The starting design is a 68-residue minibinder with two helices, modelled against a putative PIN-family toxin from a Pseudomonadota toxin-antitoxin system.

Target sequence: MRVVLDTNVVVSGLMLPASRPGRILAAWEAGLFLLVTSDDLLAELADVLDQPKIRRRVRWSKDSIDDYVSTMRAFSHVVNARQYRRPIVRDINDDIVLATMVAGRADWLVTGDKDFLVLAEGYPILSPAAFWLRHGW

Starting design: MSEEEKEVYKEKREAFKEFRELLKKRDALESGNGGDNDDDDDELEKANKRFLRKLRIIGRKFKKLKEQ

Here is the predicted structure of the unmutated complex.
Amino acid sequence: MRVVLDTNVVVSGLMLPASRPGRILAAWEAGLFLLVTSDDLLAELADVLDQPKIRRRVRWSKDSIDDYVSTMRAFSHVVNARQYRRPIVRDINDDIVLATMVAGRADWLVTGDKDFLVLAEGYPILSPAAFWLRHGW
Amino acid sequence: MSEEEKEVYKEKREAFKEFRELLKKRDALESGNGGDNDDDDDELEKANKRFLRKLRIIGRKFKKLKEQ
Repeated sequence: MRVVLDTNVVVSGLMLPASRPGRILAAWEAGLFLLVTSDDLLAELADVLDQPKIRRRVRWSKDSIDDYVSTMRAFSHVVNARQYRRPIVRDINDDIVLATMVAGRADWLVTGDKDFLVLAEGYPILSPAAFWLRHGW
Repeated sequence: MSEEEKEVYKEKREAFKEFRELLKKRDALESGNGGDNDDDDDELEKANKRFLRKLRIIGRKFKKLKEQ
């Protein structure tokens, strides 16, 4: 099963390990699904983890952030999403997550973002709660 | 999946179990009156660096197997 996790799902999972995002991230760590990502999406993750409010909660140095992201890259299906970019949503960063989903032929995109969830009729997009209910490891 | 790939995935899984214990320690320190003990913060940082270095090594092994 091929899954894209939006950046906020990964970040929330690191901040709140017992949450639904945290359990989904733990399922990836256990090898229960193949993470689909892109270098653009991984760069976004690194940038968000470096924000002061996130760093205070996750407690990682910049070197540790880079090591985590590099390891995630190594154990993921990394795709070039740039040819699939379309202005479907207002935020260009949101276009990268959809493009990654399409380019990687992901079975699911997991996100809590309402701007993505309103697209669920045309795209395989689930909230963390809906994804966990469906697959519940 | 090759036996070598299965072993690297097992190494990843075991390393992330250690990570989950580090997250529990972090959360316990945050709930204990602000957790401003410099020795505890230093030990958590060292443990995080050791874990992430282990993951980097495992990731390099996996990349080499995929390039074969």

The binder's first helix runs from target F75 past W28 and E29 to P17 and R59. Its second returns from target R59 across W60, D67 and T71 to F75.

All structures and binding changes here are computed, not measured. Each mutant is built on the reference, the best design so far, and compared with it. Residues belong to the binder unless assigned to the target.

## Mutant 1: V8L/K12F

V8 and K12, in the first helix, both touch target F75, and K12 also hydrogen-bonds to the backbone of target W28 and E29. If V8L/K12F were made, would binding suffer?

Yes, predicted binding suffers, and the mutant cannot be placed reliably. Phenylalanine cannot make lysine's hydrogen bonds, which may contribute.

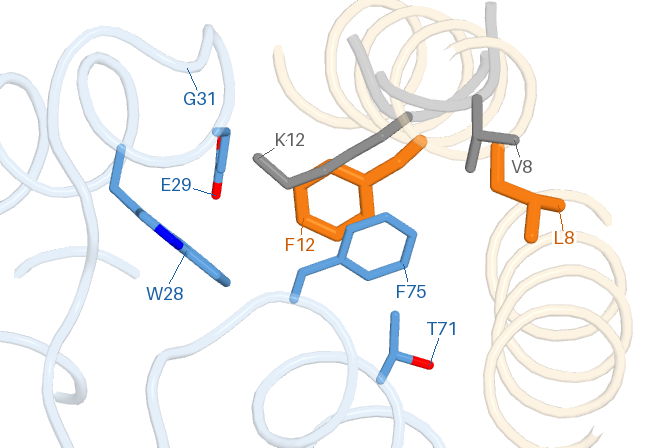
V8L/K12F near target W28, E29 and F75, with old side chains gray, new ones orange and target residues blue. Only one of the repeated predictions is pictured each time, with dashes for its possible hydrogen bonds; only those that persist from model to model count as bonds in the text.

## Mutant 2: L44M/L55F

In the second helix, L44 grazes target R59 and L55 rests on target T71. Is the interaction likely to be reinforced by L44M/L55F?

No, it is predicted to be undermined, with no dependable placement. An aromatic ring may crowd target T71, though the methionine could also be responsible.

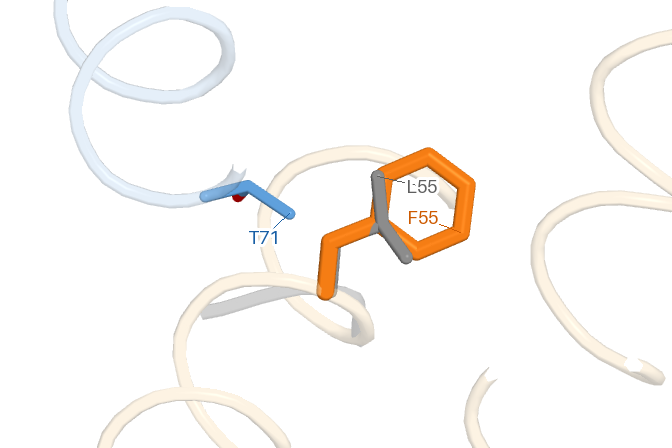
L55F beside target T71.

## Mutant 3: E30M/D41I

E30 and D41, one on each helix, both form salt bridges with target R59. Which better describes E30M/D41I: a stronger binder than the reference, or a weaker one?

A far stronger one in the prediction, and it becomes the reference. M30 lies against target R57 and R59, and I41 against target R59. Elsewhere, F19 reaches target Y68 and R26 bonds to the target's V58 backbone, while K12 loses its backbone bonds. Covering the arginines' hydrocarbon stems may be worth more than two salt bridges competing with water.

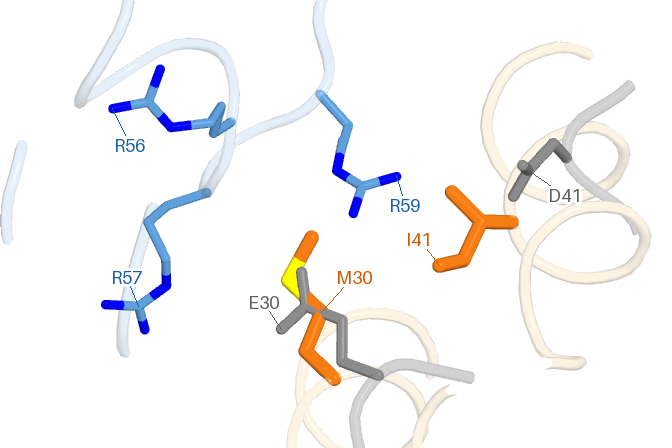
E30M/D41I beside target R57 and R59.

## Mutant 4: R20M/M30E

R20 touches target A26 and pairs with target E29, while M30 covers target R57 and R59. Were the binder to carry R20M/M30E, how would it fare?

Far worse than the reference, by prediction, with its position left uncertain. Losing a charge pair and a nonpolar contact together plausibly explains the drop.

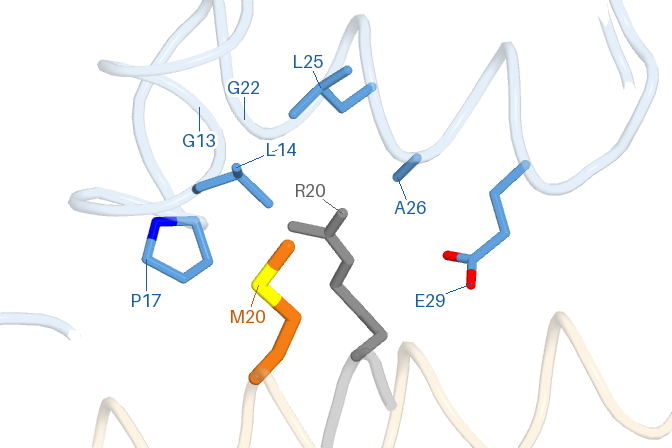
R20M near target A26 and E29.

## Mutant 5: E45D/R53L

In the second helix, E45 leans on target R59 and R53 forms a salt bridge with target D67. Should E45D/R53L be considered a downgrade?

Yes, a large predicted downgrade. D45 hydrogen-bonds to target S64, but L53 only brushes target D67, and R56 loses contacts with target D67 and T71. The missing salt bridge is a reasonable suspect, since leucine cannot pair with an acid.

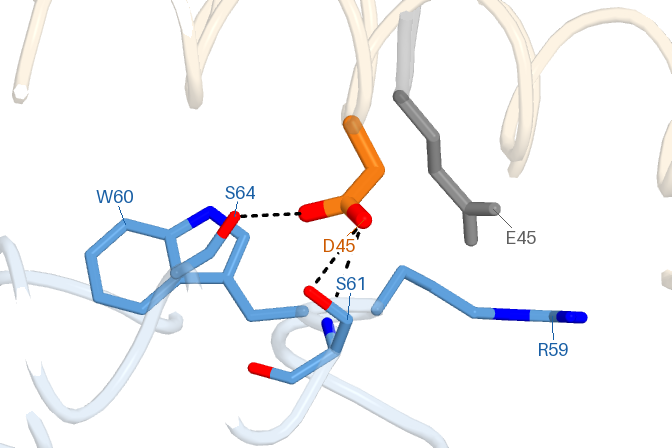
E45D near target R59 and S64.

## Mutant 6: I41W/K49Q

I41 sits against target R59, and K49 skims target S61 and S64. If I41W/K49Q were made, would binding suffer?

Yes, modelled binding suffers greatly. W41 still meets target R59 and Q49 hydrogen-bonds to target S61, but F19 leaves target Y68 and R26 loses its bond to target V58. The bulky tryptophan may shift the binder.

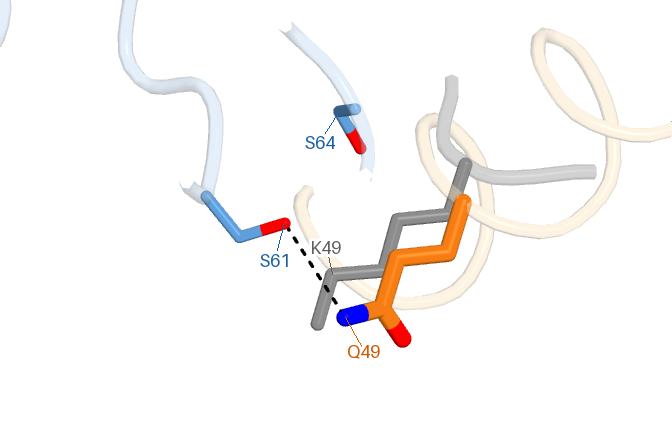
K49Q beside target S61 and S64.

## Mutant 7: F16N/L23W

Along the first helix, F16 nestles against target W28, E29 and T71, and L23 touches target P17. Is F16N/L23W likely to reinforce the interaction?

No, it is predicted to undermine it severely, and no trustworthy arrangement emerges. Asparagine gives up a broad nonpolar surface, while tryptophan may not fit leucine's space.

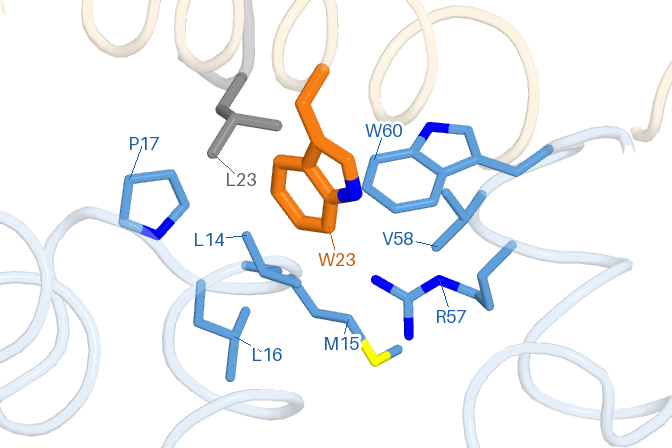
L23W near target L14, P17 and W60.

## Mutant 8: R20Y/R26Q

R20 pairs with target E29, and R26 hydrogen-bonds to the backbone of target L14, M15 and V58. Is R20Y/R26Q a stronger binder than the reference, or a weaker one?

A much weaker one, as computed, with no clear docking position. Both mutations remove a positive charge, probably weakening attraction to the target's acid and backbone carbonyls.

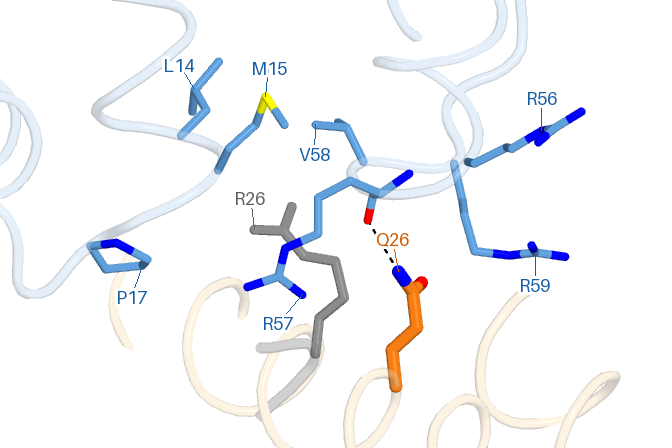
R26Q near target L14, M15 and V58.

## Mutant 9: K12V/L23W

In the reference, K12 touches target F75 and L23 touches target P17. How would a binder carrying K12V/L23W fare?

It is expected to fare far worse, and its placement is unreliable. Both mutants with W23 fall sharply, suggesting crowding, though neither tests it alone.

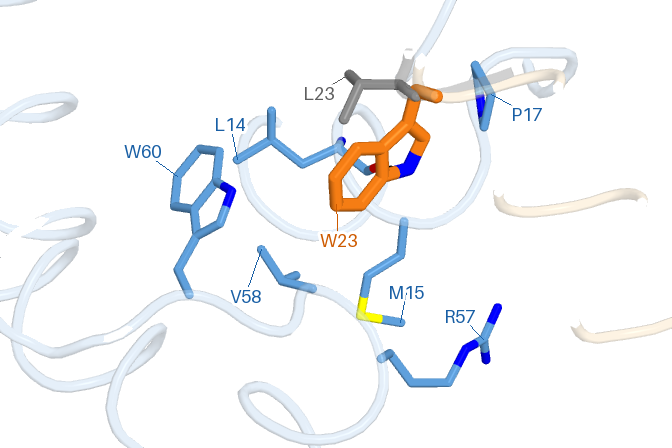
L23W near target M15, P17 and V58.

## Mutant 10: R20L/L23I

R20 contacts target A26 and E29, one helical turn from where L23 meets target P17. Would R20L/L23I count as a downgrade?

Yes, a steep predicted one, without a convincing bound structure. Leucine cannot keep the salt bridge, and isoleucine's branch near the backbone may fit poorly despite its unchanged size.

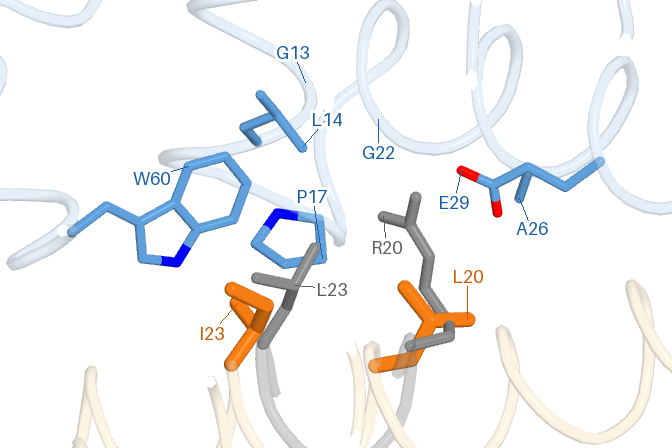
R20L/L23I near target P17, A26 and E29.

## Mutant 11: L52E/F62I

In the second helix, L52 lies against target W60, S64 and Y68, and F62 against target F75. If L52E/F62I were made, would binding suffer?

Yes, predicted binding drops. I62 touches target A74 and F75. E52 hydrogen-bonds to target S64, but loses both aromatic neighbours and sits near the like-charged target D67. That spot probably prefers a nonpolar side chain.

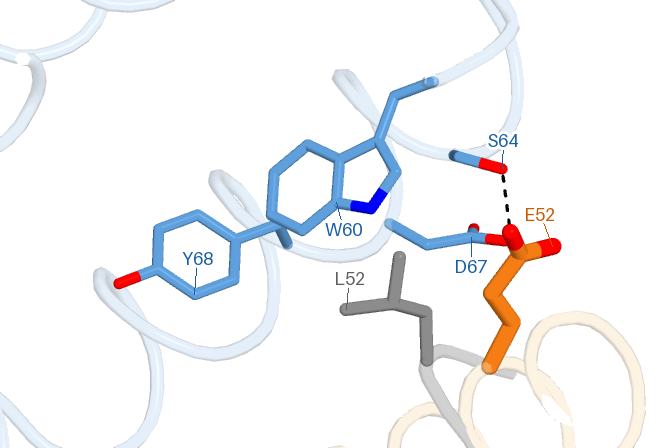
L52E among target W60, S64, D67 and Y68.

## Mutant 12: L23F/G59D

L23 rests on target P17, while G59 makes only slight contact with target A74 and F75. Is L23F/G59D likely to reinforce the interaction?

No, the modelled interaction is greatly weakened and its geometry uncertain. Position 23 may again be overfilled, and aspartate brings charge toward a nonpolar patch.

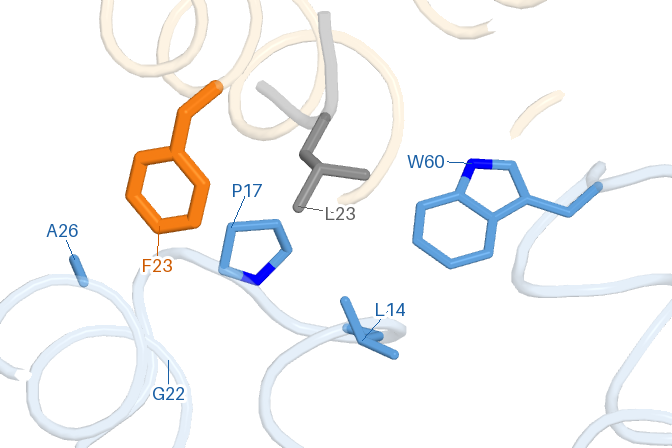
L23F near target L14, P17 and W60.

## Mutant 13: K24R/I58P

K24 touches target P17, and I58, in the second helix, grazes target F75. Does K24R/I58P make a stronger binder or a weaker one?

A far weaker one, in the prediction. R24 finds no lasting partner. P58 meets target F75, but L52 slips off target W60 and S64. Proline interrupts backbone hydrogen bonding and may distort the helix.

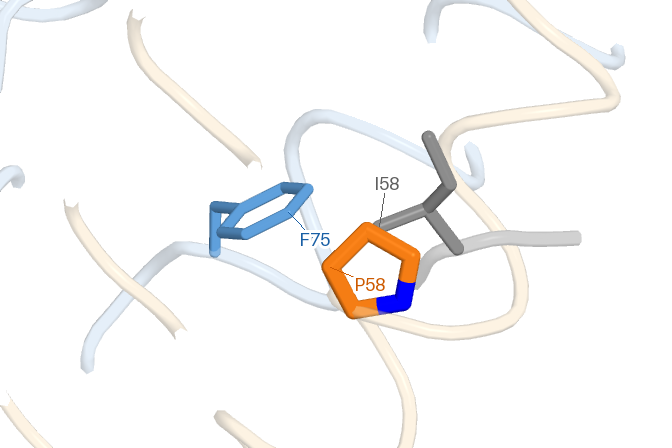
I58P beside target F75.

## Mutant 14: E45D/K63M

E45 leans on target R59, while K63 touches target A74 close to the positively charged target R73. Were the binder to carry E45D/K63M, how would it fare?

Better, by prediction, so it becomes the reference. D45 forms a salt bridge with target R59, and M63 keeps the contact with target A74 without the like charge. Both may help. E45D also appears in the much weaker mutant 5, so the outcome seems to depend on its companion mutation.

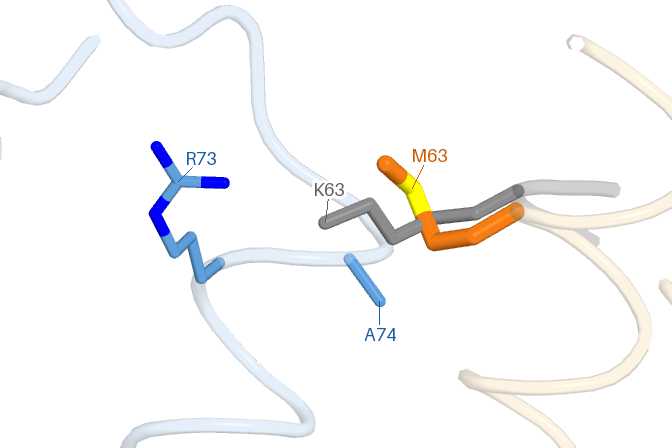
K63M beside target R73 and A74.

## Mutant 15: F16E/R20Q

F16 lies against target W28, E29 and T71. R20 pairs with target E29 and now bonds to the target's G13 backbone. Should F16E/R20Q be considered a downgrade?

Yes, a large computed downgrade, with no reliable placement. Adding an acid near target E29 while removing its positive partner probably creates repulsion, and the aromatic contact is lost too.

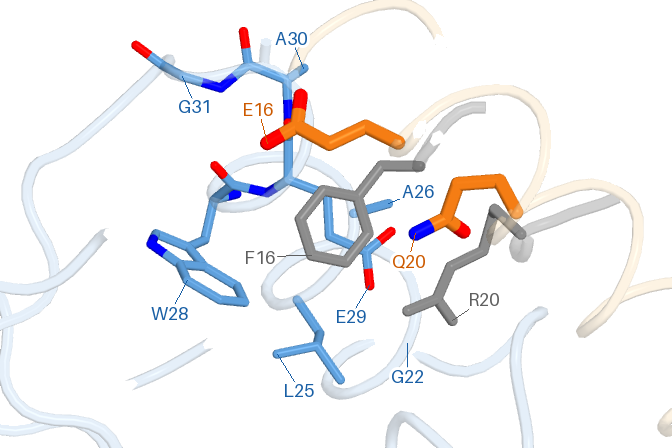
F16E/R20Q laid onto the reference's pose, near target A26, W28 and E29.

## Mutant 16: Y9T/R26K

Y9 touches target F75, and R26 rests on target V58 and bonds to its backbone. If Y9T/R26K were made, would binding suffer?

No, predicted binding improves, and both mutations are kept. T9 has no steady target contact. K26 retains the backbone bond, though near the like-charged target R59, and D27 gains a salt bridge with target R57. That bridge may help, but the contacts do not clearly explain the gain.

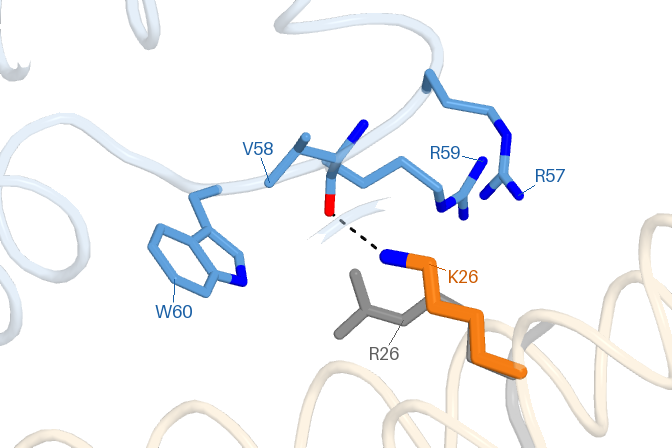
R26K near target R57, V58 and R59.

## What this target wants

Mutant 16 is the best design overall, carrying Y9T/R26K/E30M/D41I/E45D/K63M. Its interface is modelled confidently, and it is predicted to bind far better than the start.

Final design: MSEEEKEVTKEKREAFKEFRELLKKKDALMSGNGGDNDDDIDELDKANKRFLRKLRIIGRKFMKLKEQ

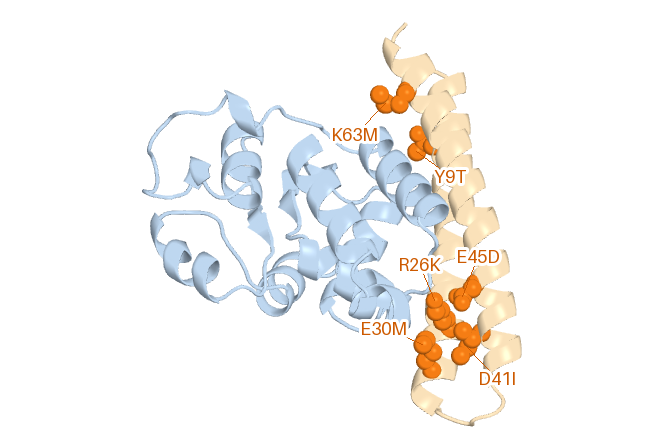
The final complex, with the target pale blue, the binder pale orange and changed side chains as orange spheres.

Since mutations come in pairs, preferences at single positions are inferences. The predictions favor a nonpolar core: F16 against target W28, F19 and L52 against target W60 and Y68, and leucine at 23 and 55. They favor M30 and I41 along target R57 and R59, with D27, D42 and D45 supplying salt bridges, and uncharged M63 near target R73.

They also favor positive side chains facing acids and backbone carbonyls: K12 and R20 at target E29, R53 and R56 at target D67, and lysine or arginine at 26. They disfavor replacing R20, aromatic bulk at 23, 41 or 55, acids at 16 or 52, and proline within the second helix.